Side-chain substitutions in a minibinder against a DUF6547 family protein

Our target is a DUF6547 family protein from Verrucomicrobiota, with this sequence: MSTPLQLYKKLLDGLVSIRTDVLGMWIRDRGWPELPENQKFNELLAQLTPEQREVVADIAAQARDGGIHDALVHLHDQICIDGLRLVQNGIELPVEPFDTQLYWDWTARCLGADWPDEQPQTTHLDGNSTRHEQMVDAVPKD

We start from this 69-residue minibinder: MNPPLLRKLLYRLVQIVENSGNMSDDEIDDIYEEIEELKEDIDSGDEDPRALFRRMRKLFIRLMRLVRR

In silico complex, binder last:
């Protein structure tokens, strides 16, 4: 049985995983499938160098990332302002479990950052607690 | 790395400042000064994206404290 926090993490990591798709491969290499509605795309690709195809693929990736980001901004506003809640199998996902918004947490995962509660020896006192201690070795940042 | 995602976060910070009704001119100027430094550092590409993200997150948290008081 997944905890609410595990469901939150799985949701966002799932959204990281959908950033990879076939569109970049079509642009860089194969072209779009040969259908009439795709002819204009393949005609353009035929005029481009491999370096120009890389630029087009990057634009497409940025558009896809921007779409996910903007959707998460909207969902966060609905959650925080309008009382929207995400429920999976009767389990309500937490709101801002790391004190940051959905799109901040998603972006952190896109950049390869660990979840805050899975980092070894990071923001805890030497006892690994969120309480606080005064201590012998305050861990300096970075 | 994903400089475009960092730029989208930066634009969200600007939107929060511009939609705020309870910040003084001095507070707005301080936040914009740091936003401009972040923009320059993102565009330069010299700094680690994770370090840039951490700086942006600190600014976001400070900004939300000002907006929500």
């Amino acid at each position: 049985m997944s905890t609410p926090l595990q469901l939150y993490k799985k949701l966002l990591d799932g959204l990281v995983s959908i950033r990879t798709d076939v569109l970049g491969m079509w642009i860089r290499d194969r072209g779009w499938p040969e259908l009439p509605e795709n002819q204009k795309f393949n005609e353009l690709l035929a005029q481009l160098t491999p370096e120009q195809r890389e630029v087009v693929a990057d634009i497409a990736a940025q558009a896809r990332d921007g779409g996910i980001h903007d959707a998460l901004v909207h969902l966060h506003d609905q959650i925080c302002i309008d009382g929207l809640r995400l429920v999976q199998n009767g389990i309500e996902l937490p709101v801002e479990p790391f004190d940051t918004q959905l799109y901040w947490d998603w972006t952190a995962r896109c950049l390869g950052a660990d979840w805050p509660d899975e980092q070894p020896q990071t923001t805890h006192l030497d006892g690994n607690s969120t309480r606080h201690e005064q201590m012998v070795d305050a861990v300096p940042k970075d | 790395m994903n400089p475009p995602l960092l730029r989208k976060l930066l634009y969200r910070l600007v939107q929060i400042v511009e939609n705020s009704g309870n910040m003084s001119d001095d507070e707005i100027d301080d936040i914009y000064e740091e936003i401009e430094e972040l923009k320059e550092d993102i565009d330069s590409g010299d700094e680690d994206p994770r370090a840039l993200f951490r700086r942006m997150r600190k600014l976001f948290i400070r900004l939300m404290r000002l907006v929500r008081r």

Every structure and binding outcome here is a computed prediction, and nothing has been measured.

We begin with F60N, in the binder's third helix. In this model, it appears to leave the binder far better at binding the target. Phe60 rests against the target's Gln101 and Trp104. Asn60 still touches Trp104 and hydrogen-bonds to both, while the binder's Arg57 and Ile61 gain contacts with the target's Trp104 and Thr100, respectively. The likely reason is that a compact amide can pair with polar groups that a phenyl ring only covers. This mutant becomes the current lead.

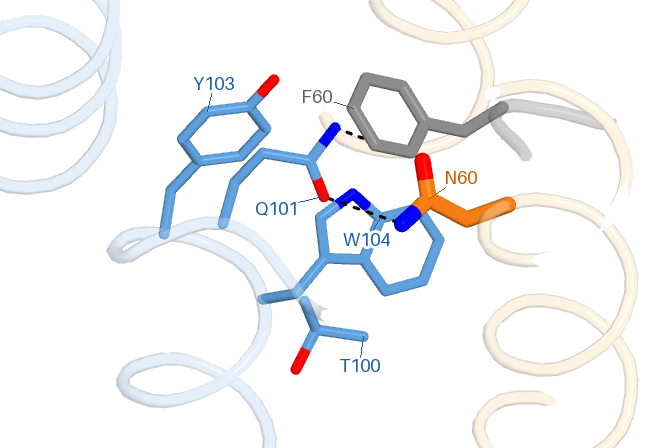
F60N beside target Gln101 and Trp104, with the old side chain gray, the new one orange and target residues blue. Dashes in these pictures mark polar contacts in a single prediction; the description keeps to bonds found in a majority of the models.

Next is R57Y, on the same helix. Of the current lead and this mutant, the better predicted binder is the lead. Arg57 hydrogen-bonds to the backbone of the target's Phe98 and lies against Thr100 and Trp104. Tyrosine keeps those two neighbors, bonds to Thr100 instead of Phe98, and reaches the target's Val136. The binder shifts, making new contacts through Leu5 and Arg50 but losing the one through Ile61. Perhaps the rigid ring is hard to accommodate here.

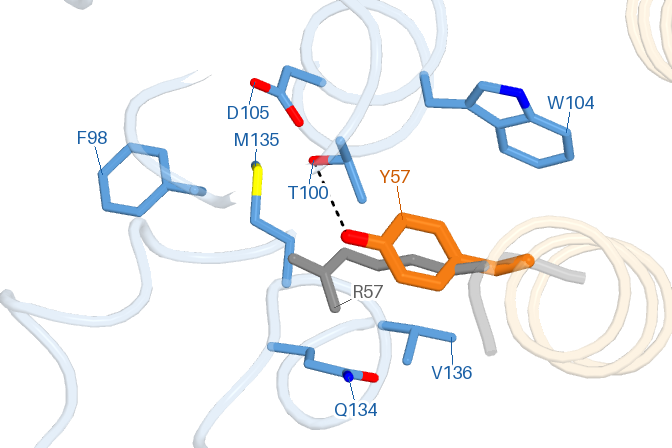
R57Y near target Phe98, Thr100, Trp104 and Val136.

For R55L, also in the third helix, the predicted verdict is neutral for binding. Neither arginine nor leucine makes a consistent contact with the target, which may be why removing the charge matters little, even though the binder moves. We keep Arg55.

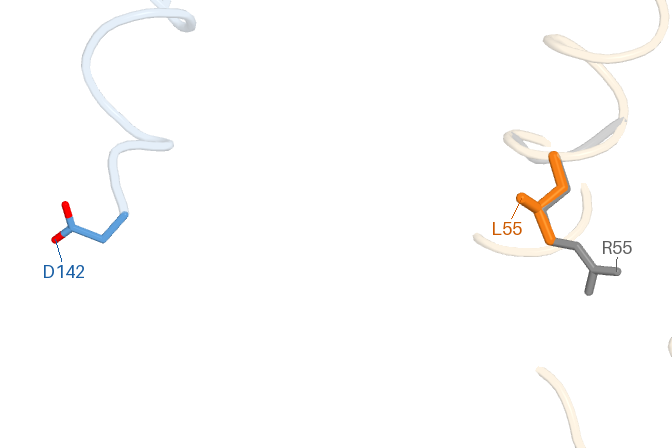
R55L, shown with target Asp142.

In the first helix, L9M appears to leave the modelled binder far worse at binding. Leu9 nestles among the target's Tyr103, Trp104 and Thr107. Methionine loses Tyr103, the binder repositions, and its Phe53 comes away from the target's Thr107. Both side chains are hydrophobic, so leucine's branched shape probably matters.

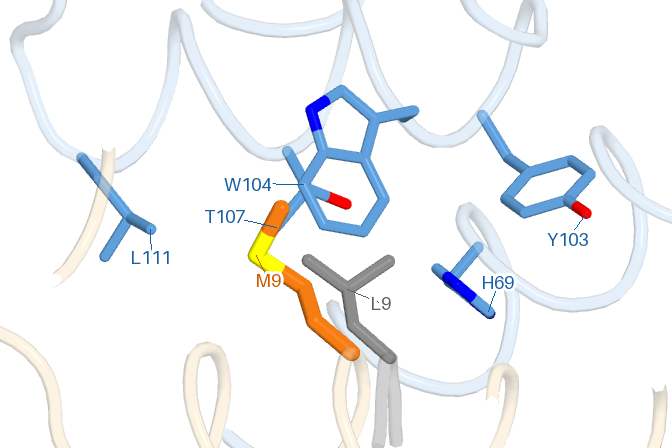
L9M among target Tyr103, Trp104 and Thr107.

One turn along is R12D, and between it and the current lead, the prediction favors the lead. There, Arg12 lies against the target's Val73 and Tyr103, hydrogen-bonds to that tyrosine, and forms a salt bridge with Asp77. Aspartate still touches Tyr103 but bonds to the target's His69 instead, and the binder settles differently, with its Pro4 and Leu5 losing contacts as others form around the target's Leu111. A short, negative side chain seems poorly suited to a site beside Asp77.

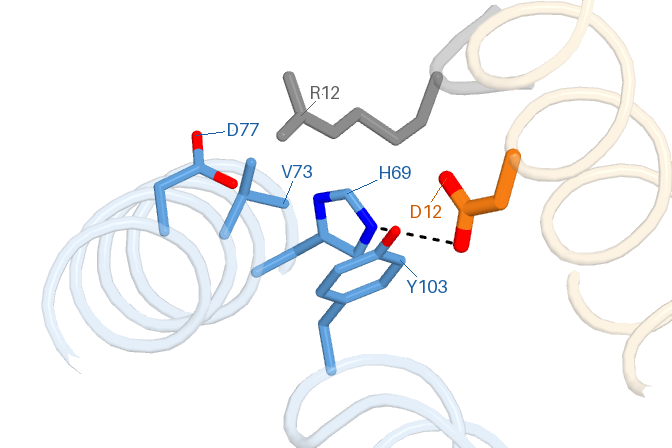
R12D with target His69, Val73, Asp77 and Tyr103.

Back in the third helix, the substitution is N60E, and the computed verdict is strongly destabilizing for binding. Glutamate still touches the target's Trp104 but loses the hydrogen bonds to it and to Gln101. As the binder shifts, its Arg57 and Ile61 let go of the target's Phe98 and Thr100. Glutamate is longer than asparagine, charged, and unable to donate a hydrogen bond, and any of these could spoil the fit.

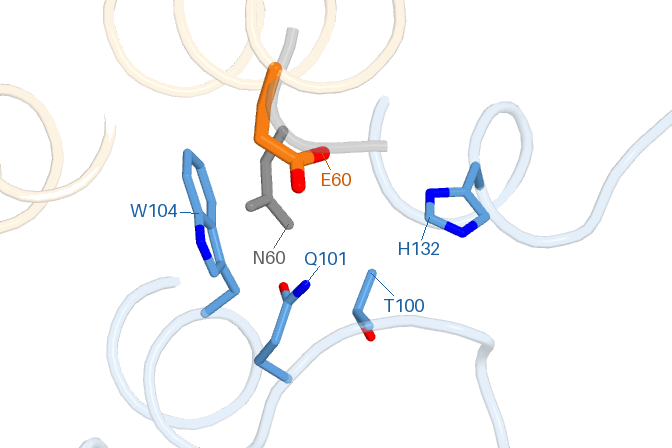
N60E near target Thr100, Gln101 and Trp104.

Next door, I61F appears in this model to leave the binder worse at binding. Ile61 leans on the target's Thr100, whereas phenylalanine finds no lasting partner. The binder's Met64 picks up the target's Gln101, but Arg57 loses its backbone hydrogen bond. Extra hydrophobic bulk seems of little use if it cannot settle against the surface.

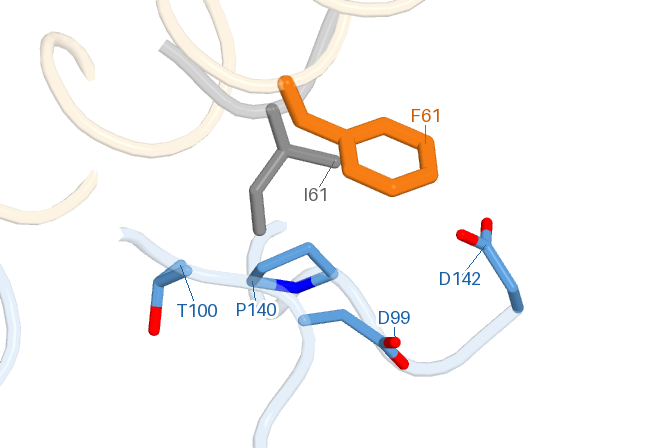
I61F beside target Asp99 and Thr100.

Now compare N60S with the current lead: the better predicted binder is the lead, by far. Serine stays against the target's Trp104 but makes neither of asparagine's hydrogen bonds. Again the binder moves, and its links to the target's Phe98 and Thr100 through Arg57 and Ile61 disappear. A short hydroxyl side chain apparently cannot stand in for the amide.

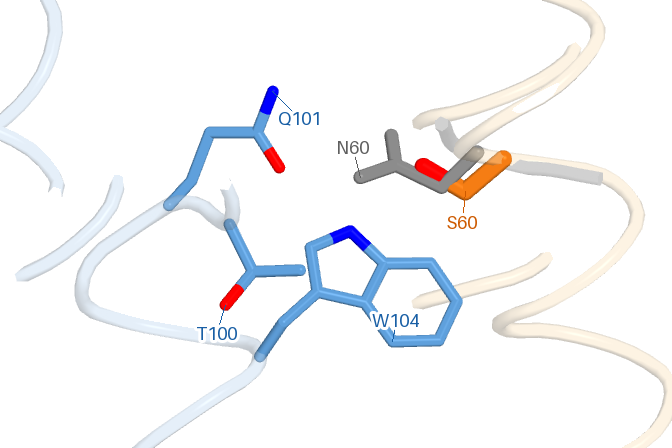
N60S with target Thr100, Gln101 and Trp104.

For R50L, near the start of the third helix, the predicted verdict is stabilizing for binding. Arg50 only grazes the target's Leu111, Gly112 and Ala113, and leucine just brushes Leu111 and Ala113. An uncharged side chain may suit this nonpolar edge, but the contacts do not really explain the gain. This mutant, carrying F60N/R50L, becomes the current lead.

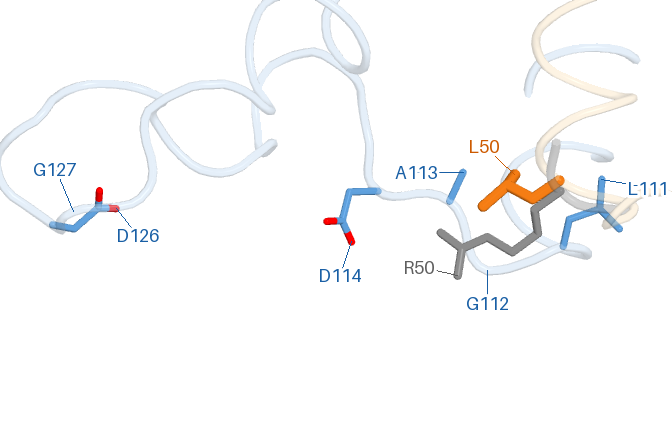
R50L near target Leu111, Gly112 and Ala113.

In a binder loop, D46E appears to leave modelled binding no better or worse. The substitution lengthens the side chain and keeps its negative charge, and neither version holds a contact with the target. Asp46 stays.

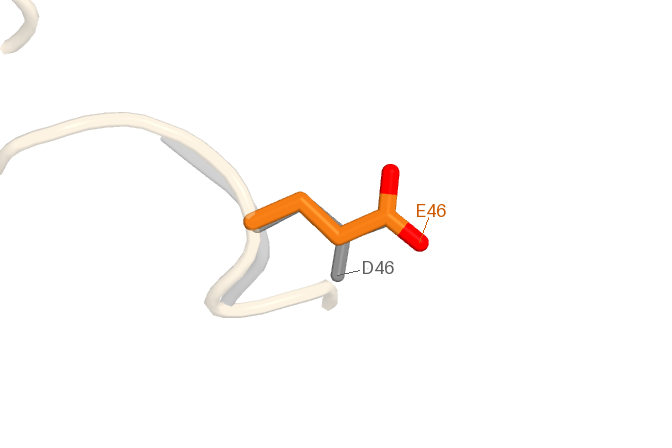
D46E, with no target residue close enough to be drawn.

We return to the first helix with R12I. Of this mutant and the current lead, the lead is expected to bind better. Isoleucine preserves the packing against the target's Val73 and Tyr103, but cannot make the salt bridge to Asp77 or the hydrogen bond to Tyr103. With no other contacts changing, this suggests that arginine's charged tip contributes something beyond packing.

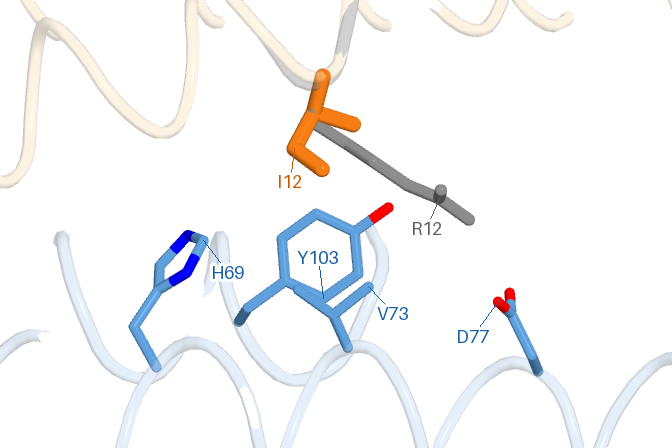
R12I beside target Val73, Asp77 and Tyr103.

At the same position comes R12L, and the computed verdict is strongly destabilizing for binding. The prediction cannot place this mutant reliably on the target, so we have no new contacts to read. Leucine lacks the group that arginine offers to the target's Asp77 and Tyr103, but so does isoleucine, and the larger drop remains unexplained.

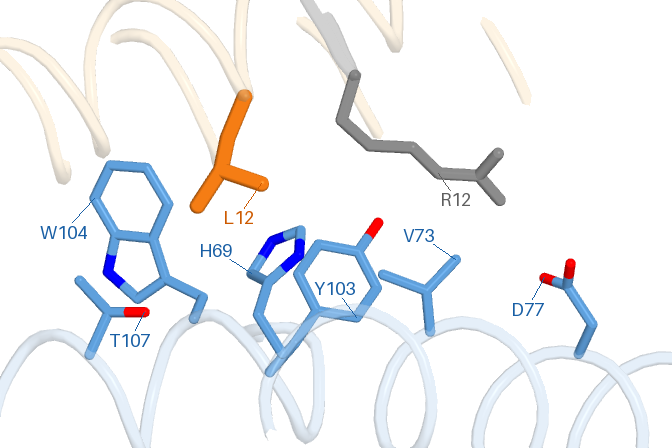
R12L, shown with target His69, Val73, Asp77 and Tyr103.

In this model, L9A appears to leave the binder far worse at binding. Of leucine's target partners, alanine keeps Trp104 and loses Tyr103 and Thr107, and the binder's Lys8 also parts from the target's Gly66. A methyl group probably leaves the site underfilled. Taken with methionine, this points to a need for both volume and shape.

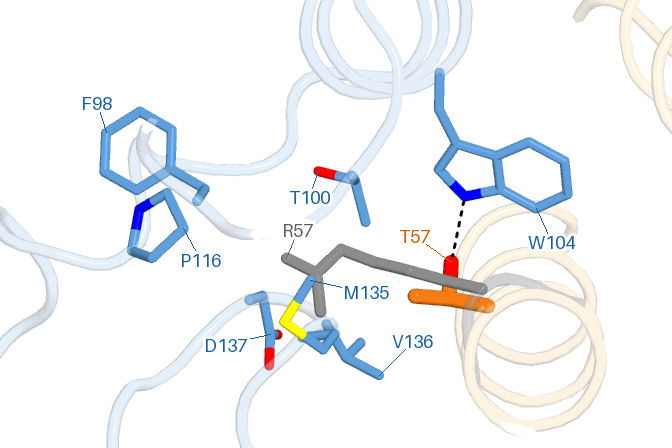
R57T near target Phe98, Thr100 and Trp104.

Before going on, I need to correct the order: the mutant that follows R12L and precedes L9A is R57T, in the third helix. Between it and the current lead, neither is predicted to bind better. Threonine gives up the target's Phe98 and Thr100 but hydrogen-bonds to Trp104, while the binder's Asn60 loses its own bond to that ring. The Phe98 bond therefore seems dispensable, at least with this compensation. We keep Arg57, so L9A, which comes next, is measured against that same lead in the model, and we keep Leu9 too.

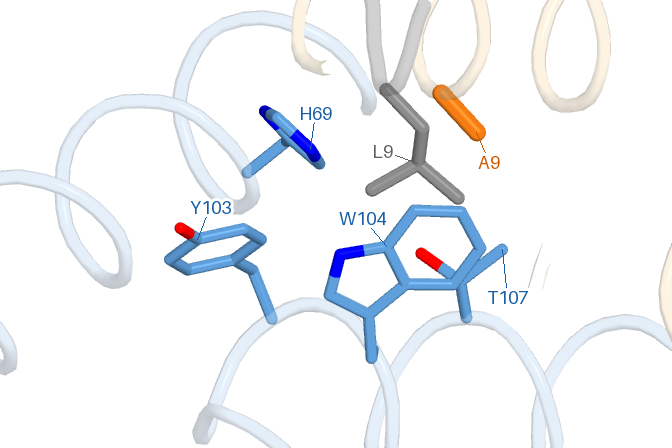
L9A among target Tyr103, Trp104 and Thr107.

For F53V, in the third helix, the predicted verdict is strongly destabilizing for binding. Phe53 spans the target's Trp104, Thr107, Ala108 and Leu111, whereas valine reaches only Ala108 and Leu111. Contacts along the binder's first helix rearrange too, and Lys8 loses its salt bridge to the target's Asp70. This patch seems to need the breadth of a ring.

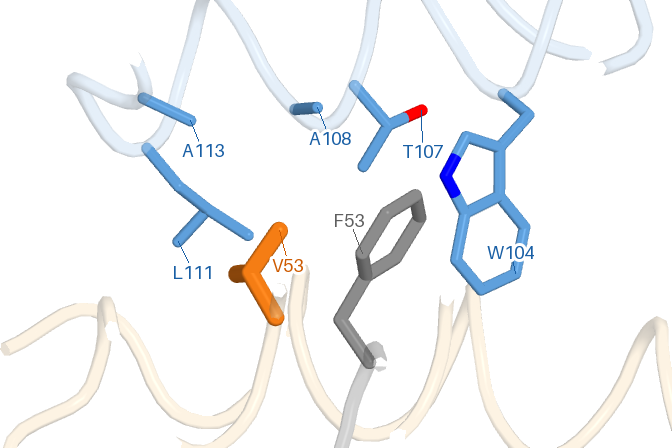
F53V with target Trp104, Thr107, Ala108 and Leu111.

At the same site, F53Y appears to leave the modelled binder no better or worse. Tyrosine retains all of phenylalanine's packing, which supports the importance of the ring. It adds a hydrogen bond to the backbone of the target's Trp104, perhaps offset by the cost of taking a hydroxyl out of water. Phe53 stays.

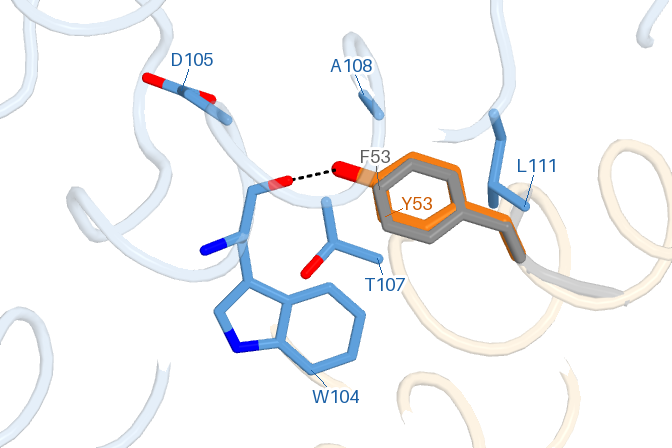
F53Y beside target Trp104, Thr107, Ala108 and Leu111.

Set L50I beside the current lead, and neither is the better predicted binder. Isoleucine sits against the target's Leu111, where leucine only skims Leu111 and Ala113. This edge seems to accept either branched hydrophobic residue, and we keep Leu50.

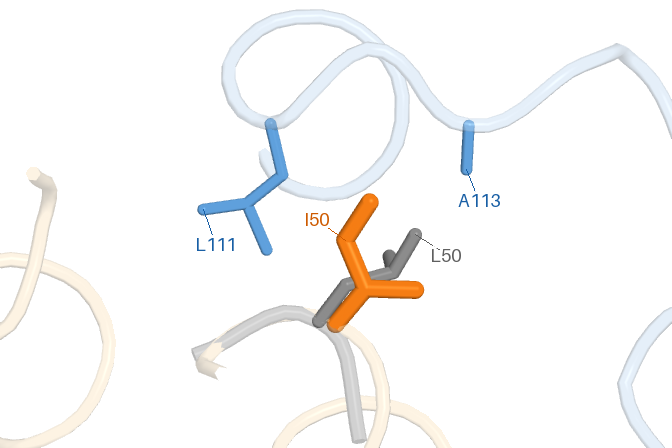
L50I near target Leu111 and Ala113.

With N60T, the computed verdict is strongly destabilizing for binding. Threonine touches the target's Trp104 but hydrogen-bonds to neither it nor Gln101. No other contacts change, which strengthens the inference that those bonds are what make asparagine valuable.

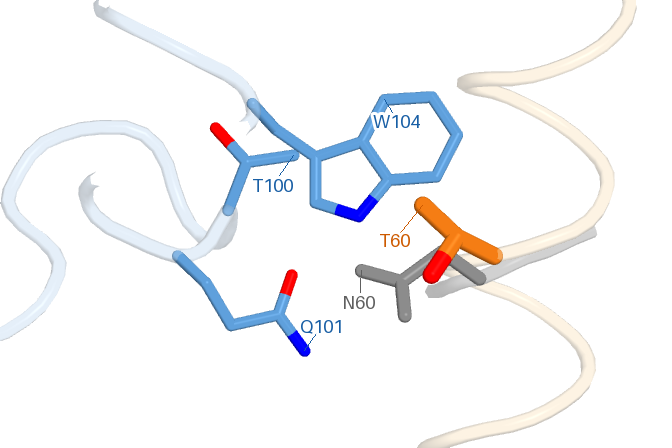
N60T with target Thr100, Gln101 and Trp104.

The best design overall is F60N/R50L, with a confidently modelled interface and far better predicted binding than the start. Here is its sequence: MNPPLLRKLLYRLVQIVENSGNMSDDEIDDIYEEIEELKEDIDSGDEDPLALFRRMRKLNIRLMRLVRR

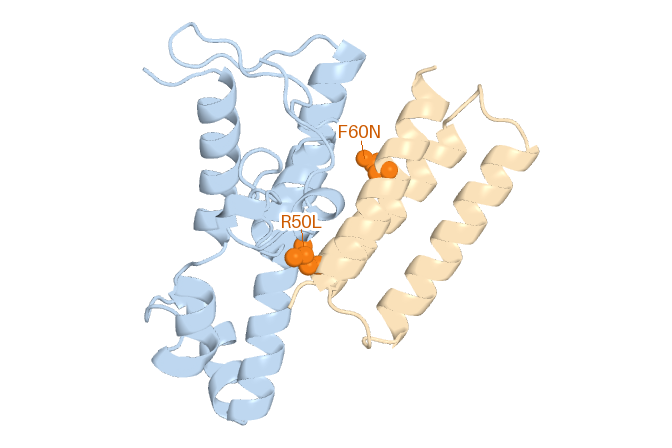
The whole final complex, with the target pale blue, the binder pale orange, and the binder's Leu50 and Asn60 side chains as orange spheres.

So what does this target want? The predictions favor a binder whose first and third helices close around the target's Trp104. On the binder, that means leucine at position 9, an aromatic ring at 53, and asparagine at 60 to hydrogen-bond with the target's Gln101 and Trp104. They also favor arginine at 12 facing the target's Asp77, isoleucine at 61 against its Thr100, and leucine or isoleucine at 50 near its Leu111.

Binder position 57 accepts arginine or threonine, and positions 46 and 55 tolerate the substitutions tried. What the predictions disfavor is shrinking 9 or 53, putting methionine at 9, removing the positive charge at 12, placing a ring at 57 or 61, and trading the amide at 60 for a phenyl, hydroxyl or carboxylate group.